Interviewer: The target is a DnaJ domain-containing protein, or possibly one domain of it: MADKNYYEILGIKRNATDDEIKEAYRKLARKYHPDWNRDDPNTAEAKMKEINGAYDTLKNKDKRKEYDKTLPKEREPDEHSSEVEKQYKIWFGNL

The starting nanobody, numbered sequentially along its chain: QVQLVESGGGLVQPGRSLRLSCAASGYDISDNLIAWYRQAPGKQRELVASIFWDGDAYYADSVKGRFTISRDNGKNTVYLQMNSLKPEDTAVYYCNVRFYTYWGQGTQVTVSS

Co-folded model of the target and the binder:
């Protein structure tokens, strides 16, 4: 089963700073805030769980270091880099 | 293993204050998004306040200016200071970690003459 890596889930680059990781999480937490997703709460809940899992690992320097070792060699082709940017746009809109 | 225990509820007169506490065990709240929800009889549970680890906070319009969420990471505890209580604040109040993941058992707040 294709799992998005945690950077893709948060819509950030693999070299993101701790501050960028935190800000991405804050934006997603606001986007899927229960008050703004009353019409489709199941989707919001699923997204929030996914985002929480990614953040739990990436916010911790030791867990992030171990997680990064598990990532494939990421010389992504240009179309894969474009795919990451397209996916970010889908998740977050035009930020 | 994760437990959230709310306390501090009770019966109070309109205009009075209460301070709710949510003590967490089996989970470190210091880097997490924490929220208080409430549920009145026959109504859906609604978000009251939330706080990020950096102190950035959200409040429902109905409680802005009256309620304050805060945390004490040393005690692994989150607080809800409720001032100027109104009868419409009557509900069971629940502590929640990360919006949808971990819930407490609730504490009853009743605001009545």
């Amino acid at each position: 089963m294709a799992d998005k890596n945690y950077y893709e889930i948060l819509g950030i680059k693999r070299n993101a700073t701790d501050d960028e990781i935190k800000e991405a999480y804050r934006k997603l937490a606001r986007k899927y805030h229960p008050d703004w997703n009353r019409d489709d709460p199941n989707t919001a809940e699923a997204k929030m769980k996914e985002i929480n899992g990614a953040y739990d690992t990436l916010k911790n320097k030791d867990k992030r270091k171990e997680y990064d070792k598990t990532l494939p060699k990421e010389r992504e082709p240009d179309e894969h880099s474009s795919e990451v940017e397209k996916q970010y746009k889908i998740w977050f809109g035009n930020l | 293993q994760v437990q959230l225990v709310e306390s501090g509820g009770g019966l109070v007169q309109p205009g009075r204050s209460l301070r709710l506490s949510c003590a967490a065990s089996g989970y470190d709240i210091s880097d997490n998004l924490i929220a208080w929800y409430r549920q009145a009889p026959g109504k859906q549970r609604e978000l009251v306040a939330s706080i990020f680890w950096d102190g950035d906070a959200y409040y429902a319009d109905s409680v802005k200016g009256r309620f304050t969420i805060s945390r004490d990471n040393g005690k692994n505890t989150v607080y809800l200071q409720m001032n100027s209580l109104k009868p419409e604040d009557t509900a069971v109040y629940y502590c929640n970690v990360r919006f949808y993941t971990y819930w407490g058992q609730g504490t009853q707040v009743t605001v009545s003459s």

Designer: All structures and binding changes here are computed from modelled interfaces, not measured.

Interviewer: The first candidate is Phe52Tyr/Tyr100Leu, in CDR2 and CDR3. The starting design has no reliable pose, so neither residue has known contacts. Does the pair impair binding?

Designer: No, predicted binding is about the same. The nanobody still finds no definite placement.

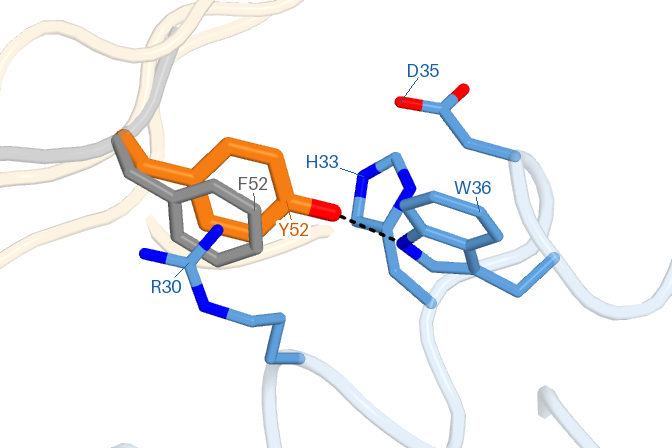
Phe52Tyr near target Arg30, His33, Asp35 and Trp36, with the old binder laid onto the new pose; close-ups show old side chains gray, new ones orange and target residues blue. Throughout, dashed lines are the polar contacts of just the one model drawn; the text goes by what most predictions agree on, which may be fewer bonds.

Interviewer: What's the outcome of Tyr58Ser/Tyr100Phe, also in CDR2 and CDR3 and without known contacts?

Designer: No meaningful predicted shift. Dropping one ring and one hydroxyl leaves the pose unresolved.

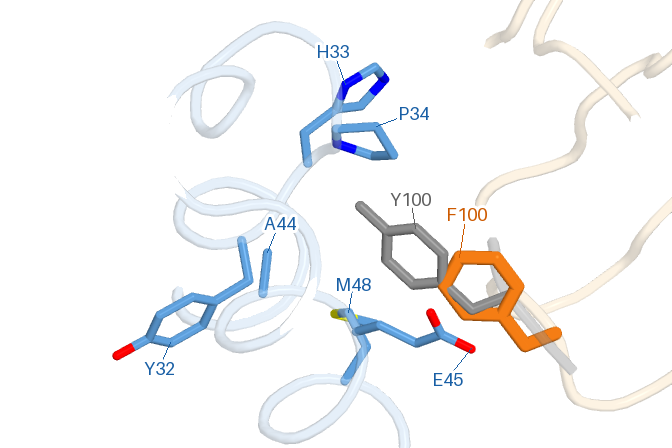
Tyr100Phe with target His33, Pro34, Glu45 and Met48.

Interviewer: Is Asp56Glu favourable? This CDR2 residue has no established partner either.

Designer: Neutral, as modelled. The acid is longer, but the placement remains uncertain.

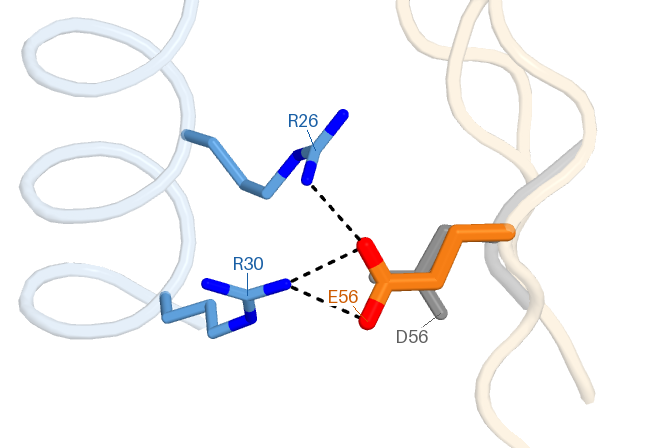
Asp56Glu with target Arg26 and Arg30.

Interviewer: Rate Arg98Gln, at another residue without known contacts, in CDR3: helps, hurts or neutral?

Designer: It helps greatly in the prediction and becomes the running best. A clear pose appears, with Gln98 resting against target Asn52, hydrogen bonding to it through the backbone, and also bonding to target Asp56. Arginine may be too long here, or its charge unwelcome on a face rich in lysine and arginine.

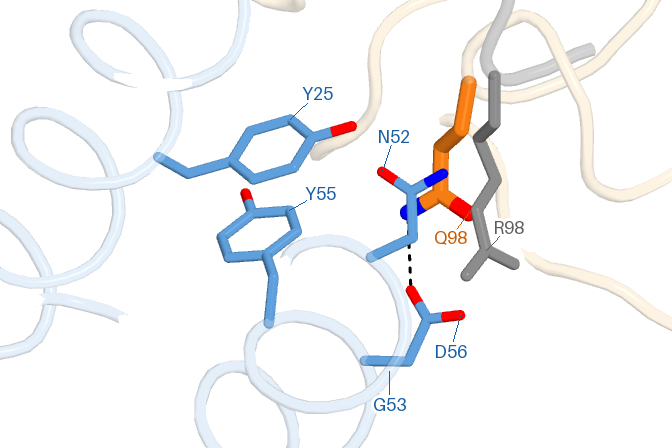
Arg98Gln with target Tyr25, Asn52 and Asp56.

Interviewer: Building on that, does Asn32Tyr/Gln98Asn impair binding? Asn32, in CDR1, hydrogen bonds to target Asp56, as Gln98 does.

Designer: Yes, predicted binding is badly impaired. Tyr32 lies against target Tyr55 and Asn98 keeps its contacts with target Asn52, but neither bonds to target Asp56. Losing both bonds is a plausible cause, though the mutations can't be separated.

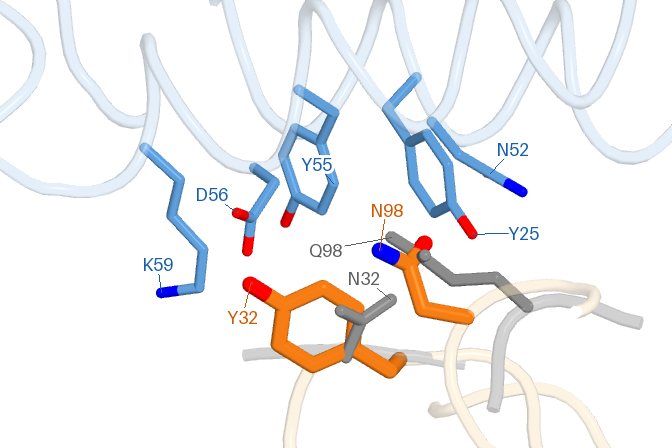
Asn32Tyr/Gln98Asn with target Asn52, Tyr55 and Asp56.

Interviewer: Asp54, in CDR2, forms a salt bridge with target Arg26. What's the outcome of Asp54Trp?

Designer: A large predicted reduction, with no dependable pose. A bulky neutral ring apparently cannot replace the small acid.

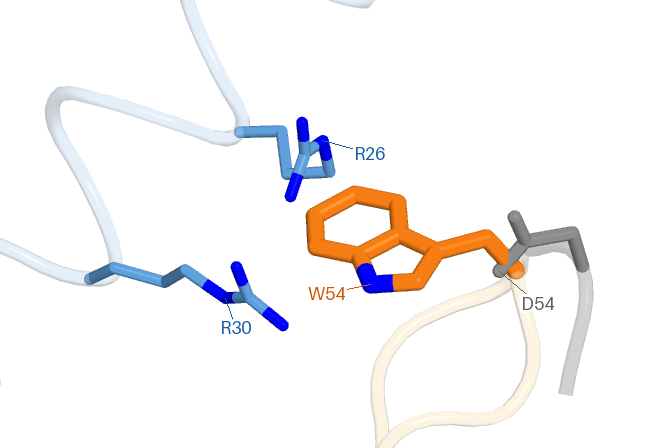
Asp54Trp with target Arg26 and Arg30.

Interviewer: Is Asp54Phe/Tyr58Leu favourable? It replaces that same acid, plus a tyrosine with no consistent target contact.

Designer: No, the prediction is strongly unfavourable, and the pose dissolves. Removing the acid may again be responsible, but Leu58 could contribute.

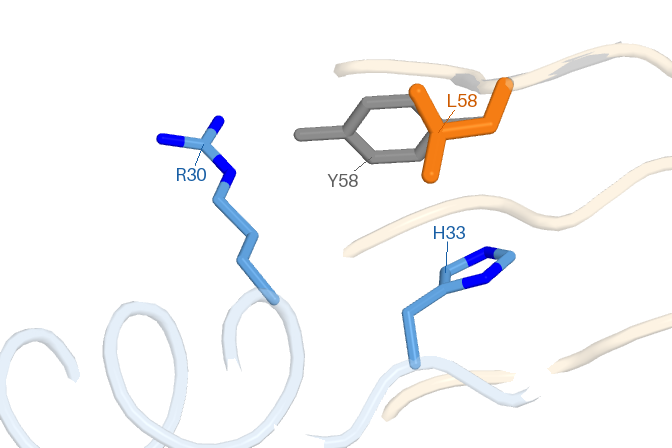
Tyr58Leu with target Arg30 and His33, the variant laid onto the earlier design's pose.

Interviewer: Rate Tyr58Asp, changing that loosely engaged tyrosine alone.

Designer: Neutral in the prediction, so it isn't kept. Asp58 forms a salt bridge with target Arg30, and framework Leu47 meets target His33. Perhaps the new charge pair only repays the cost of shedding water.

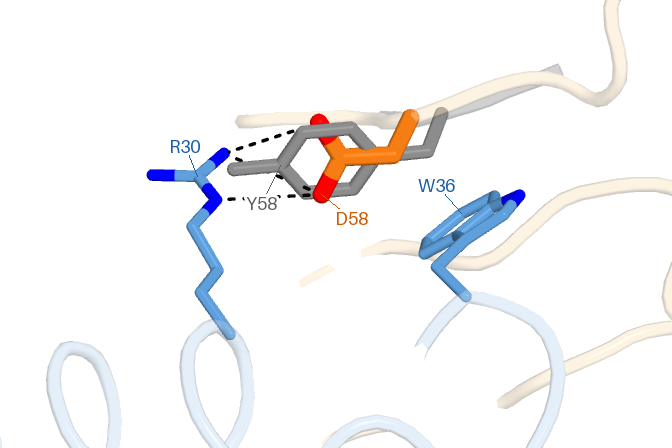
Tyr58Asp with target Arg30 and Trp36.

Interviewer: Does Tyr58His/Phe99Asn impair binding? Besides that tyrosine, it changes Phe99 in CDR3, which sits against target His33, Pro34 and Met48.

Designer: Yes, predicted binding is impaired. His58 touches and hydrogen bonds to target Asp35. Asn99 bonds to the backbone of target Ala29 and still meets Met48, but leaves His33 and Pro34. The polar gains may not cover the lost ring packing, although binder Asp31 also loses its salt bridge to target Lys59.

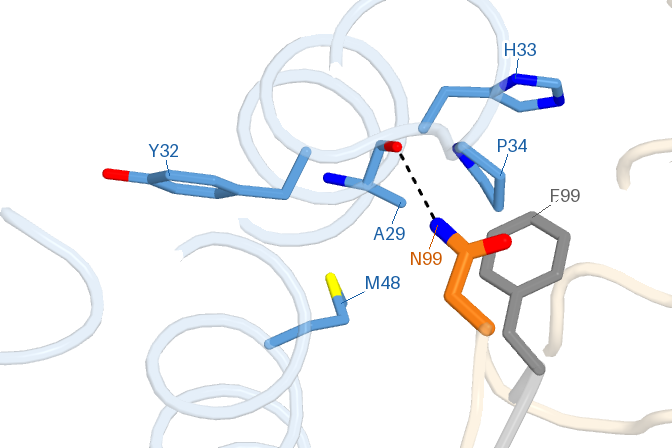
Phe99Asn with target Ala29, His33, Pro34 and Met48.

Interviewer: What's the outcome of Asn32Arg, replacing the CDR1 hydrogen bond partner of target Asp56?

Designer: A large predicted reduction. Arg32 makes a salt bridge with that aspartate, bonds to target Tyr25 and lies against Tyr25 and Tyr55. However, its positive charge comes close to target Lys59, and the pose shifts, costing binder Tyr27 and Asp31 their contacts with that lysine. Both replacements at 32 are bulky, so size may matter alongside repulsion.

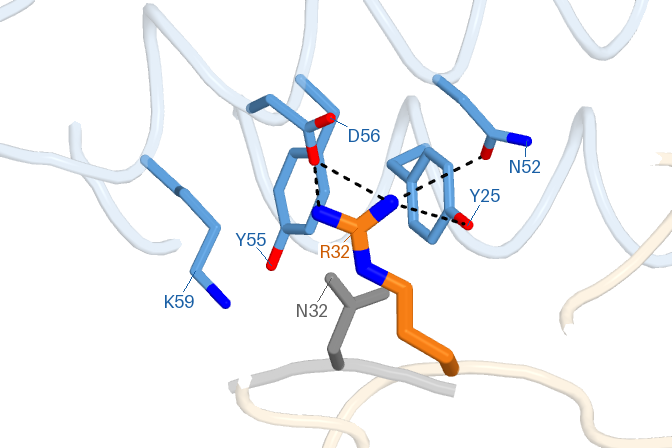
Asn32Arg with target Tyr25, Tyr55, Asp56 and Lys59.

Interviewer: Is Phe52Gln favourable? The binder's ring lies across target Arg26, Ala29 and Arg30.

Designer: No, it is predicted to be very unfavourable, leaving no trustworthy pose. Alanine and the hydrocarbon stems of arginines probably suit a flat ring better than a flexible amide.

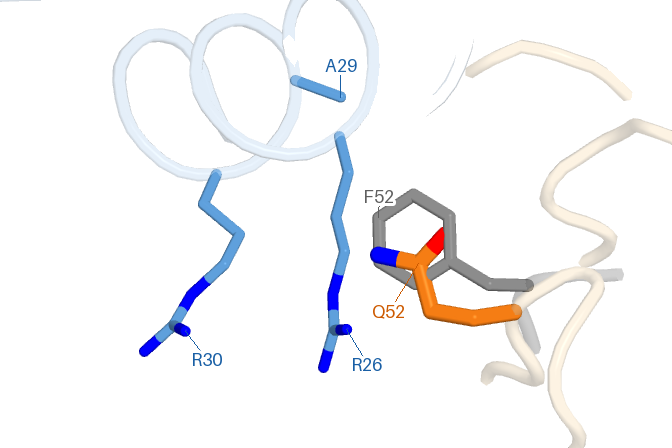
Phe52Gln with target Arg26, Ala29 and Arg30.

Interviewer: Rate Trp53Tyr. This CDR2 tryptophan covers target Lys22, Tyr25 and Arg26.

Designer: It hurts modelled binding severely. Tyr53 retains only Lys22, although binder Phe52 now reaches target Tyr25. Spanning all three seems to take tryptophan's broader double ring.

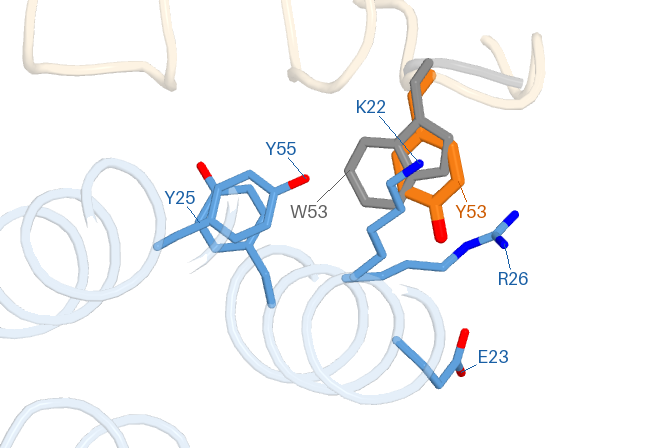
Trp53Tyr with target Lys22, Tyr25 and Arg26.

Interviewer: Does Gln98His impair binding? The glutamine engages target Asn52 and Asp56.

Designer: Yes, predicted binding falls sharply and the placement becomes uncertain. With arginine and asparagine also appearing in poorer designs, I infer that this site needs both glutamine's reach and its neutral amide.

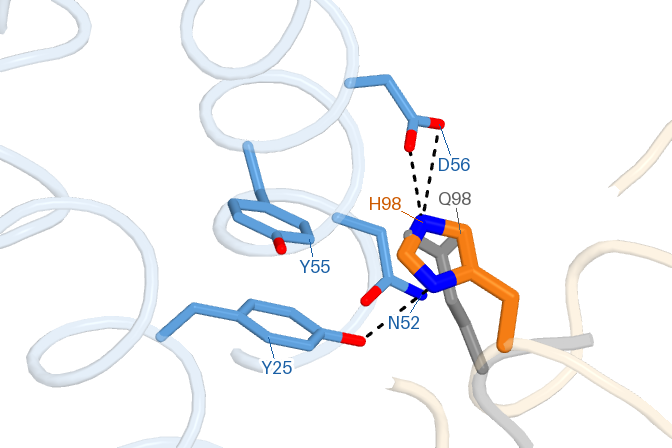
Gln98His with target Tyr25, Asn52 and Asp56.

Interviewer: What's the outcome of Tyr27Glu/Phe52Tyr? Tyr27, in CDR1, hydrogen bonds to target Asp56 and Lys59, while Phe52 covers target Arg26, Ala29 and Arg30.

Designer: A predicted improvement, and the pair joins the running best. Glu27 has no lasting contact, and Tyr52 stays on Arg26 and Ala29. Binder Asp31 switches its salt bridge from target Lys59 to Lys22, and Gln98 settles against target Tyr25. That rearrangement may help, but neither mutation can take sole credit. Phe52Tyr's earlier appearance, with another partner and no clear pose, doesn't settle it.

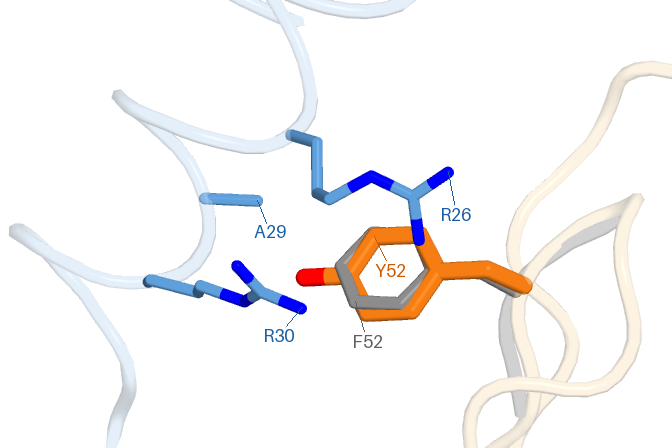
Phe52Tyr with target Arg26, Ala29 and Arg30.

Interviewer: On that background, is Phe99Tyr favourable? The ring now rests on target Pro34 and Met48.

Designer: Yes, favourable in the prediction, and it is carried forward. Tyr99 touches the same two residues, so the contacts don't explain what the hydroxyl adds.

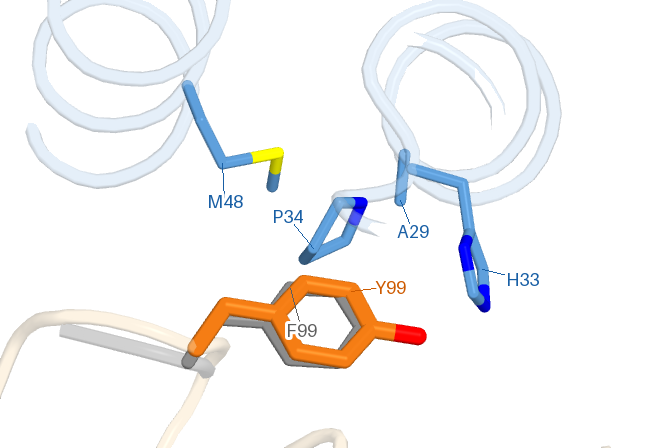
Phe99Tyr with target Pro34 and Met48.

Interviewer: Rate Asp56Pro/Tyr100Arg. Binder Asp56 forms salt bridges with target Arg26 and Arg30, and Tyr100 lies along target Glu45, Met48 and Lys49.

Designer: It hurts heavily in the model, and no convincing pose survives. Proline removes the acid and constrains the backbone, while arginine replaces a ring with positive charge near target Lys49. Either could be responsible.

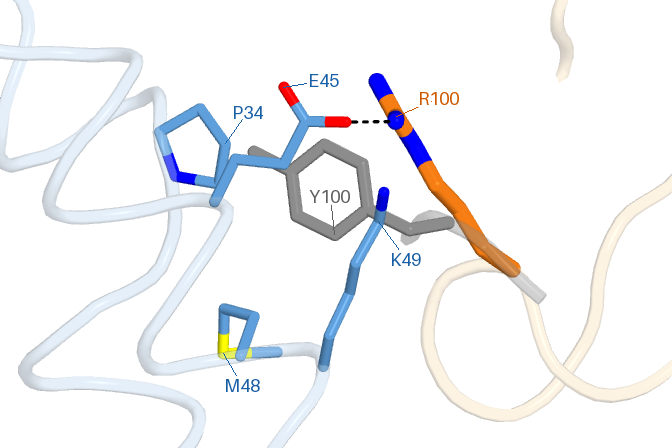
Tyr100Arg with target Glu45, Met48 and Lys49.

Interviewer: Does Asp54Glu impair binding? The aspartate still pairs with target Arg26.

Designer: Yes, predicted binding is greatly impaired, with no settled pose. The charge is unchanged, so charge alone isn't enough. Together with the aromatic replacements, this suggests that the site needs aspartate's short reach or its effect on the loop's shape.

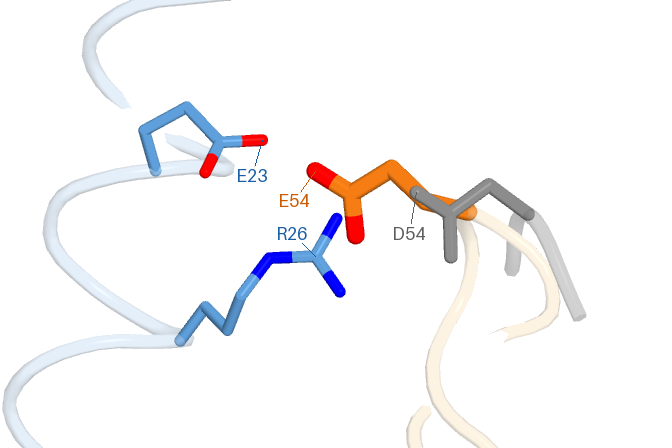
Asp54Glu with target Glu23 and Arg26, the variant laid onto the earlier design's pose.

Interviewer: Which design is best overall?

Designer: The one carrying Tyr27Glu/Phe52Tyr/Arg98Gln/Phe99Tyr. It has a well-defined modelled interface and is predicted to bind far better than the start: QVQLVESGGGLVQPGRSLRLSCAASGEDISDNLIAWYRQAPGKQRELVASIYWDGDAYYADSVKGRFTISRDNGKNTVYLQMNSLKPEDTAVYYCNVQYYTYWGQGTQVTVSS

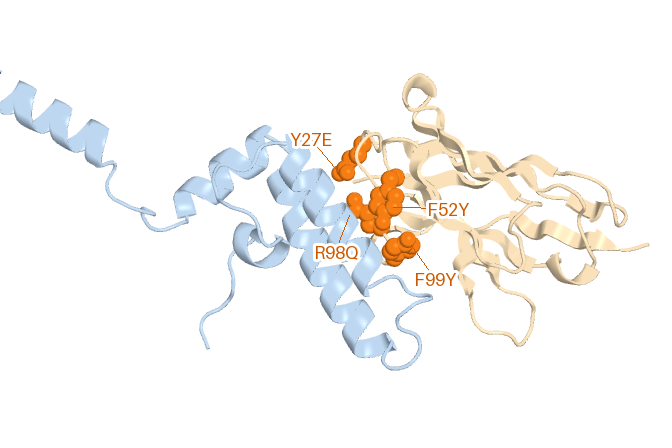
The whole final complex, with the target pale blue, the binder pale orange and side chains that differ from the start as orange spheres.

Interviewer: What does this target want from a binder?

Designer: The predictions favor glutamine at binder position 98, hydrogen bonding to target Asn52 and Asp56. In CDR2 they favor a ring at 52 over target Arg26 and Ala29, tryptophan at 53 across Lys22, Tyr25 and Arg26, and aspartate at 54 paired with Arg26. Binder Asp56 and Asp31 add salt bridges, to the target's two arginines and Lys22 respectively, though neither is tested alone in a defined pose.

In CDR3, they favor tyrosine at 99 against target Pro34 and Met48, with Tyr100 alongside on Glu45, Met48 and Lys49. Binder Tyr58 ends up against target His33, Asp35 and Trp36, though it tolerates aspartate in an earlier design.

They argue against bulk at 32, small or polar replacements for the rings at 52 and 99, and positive charge near the target's basic residues. Even Asp54Glu and Trp53Tyr are costly in the model, so a side chain's exact shape appears to matter as much as its chemical class.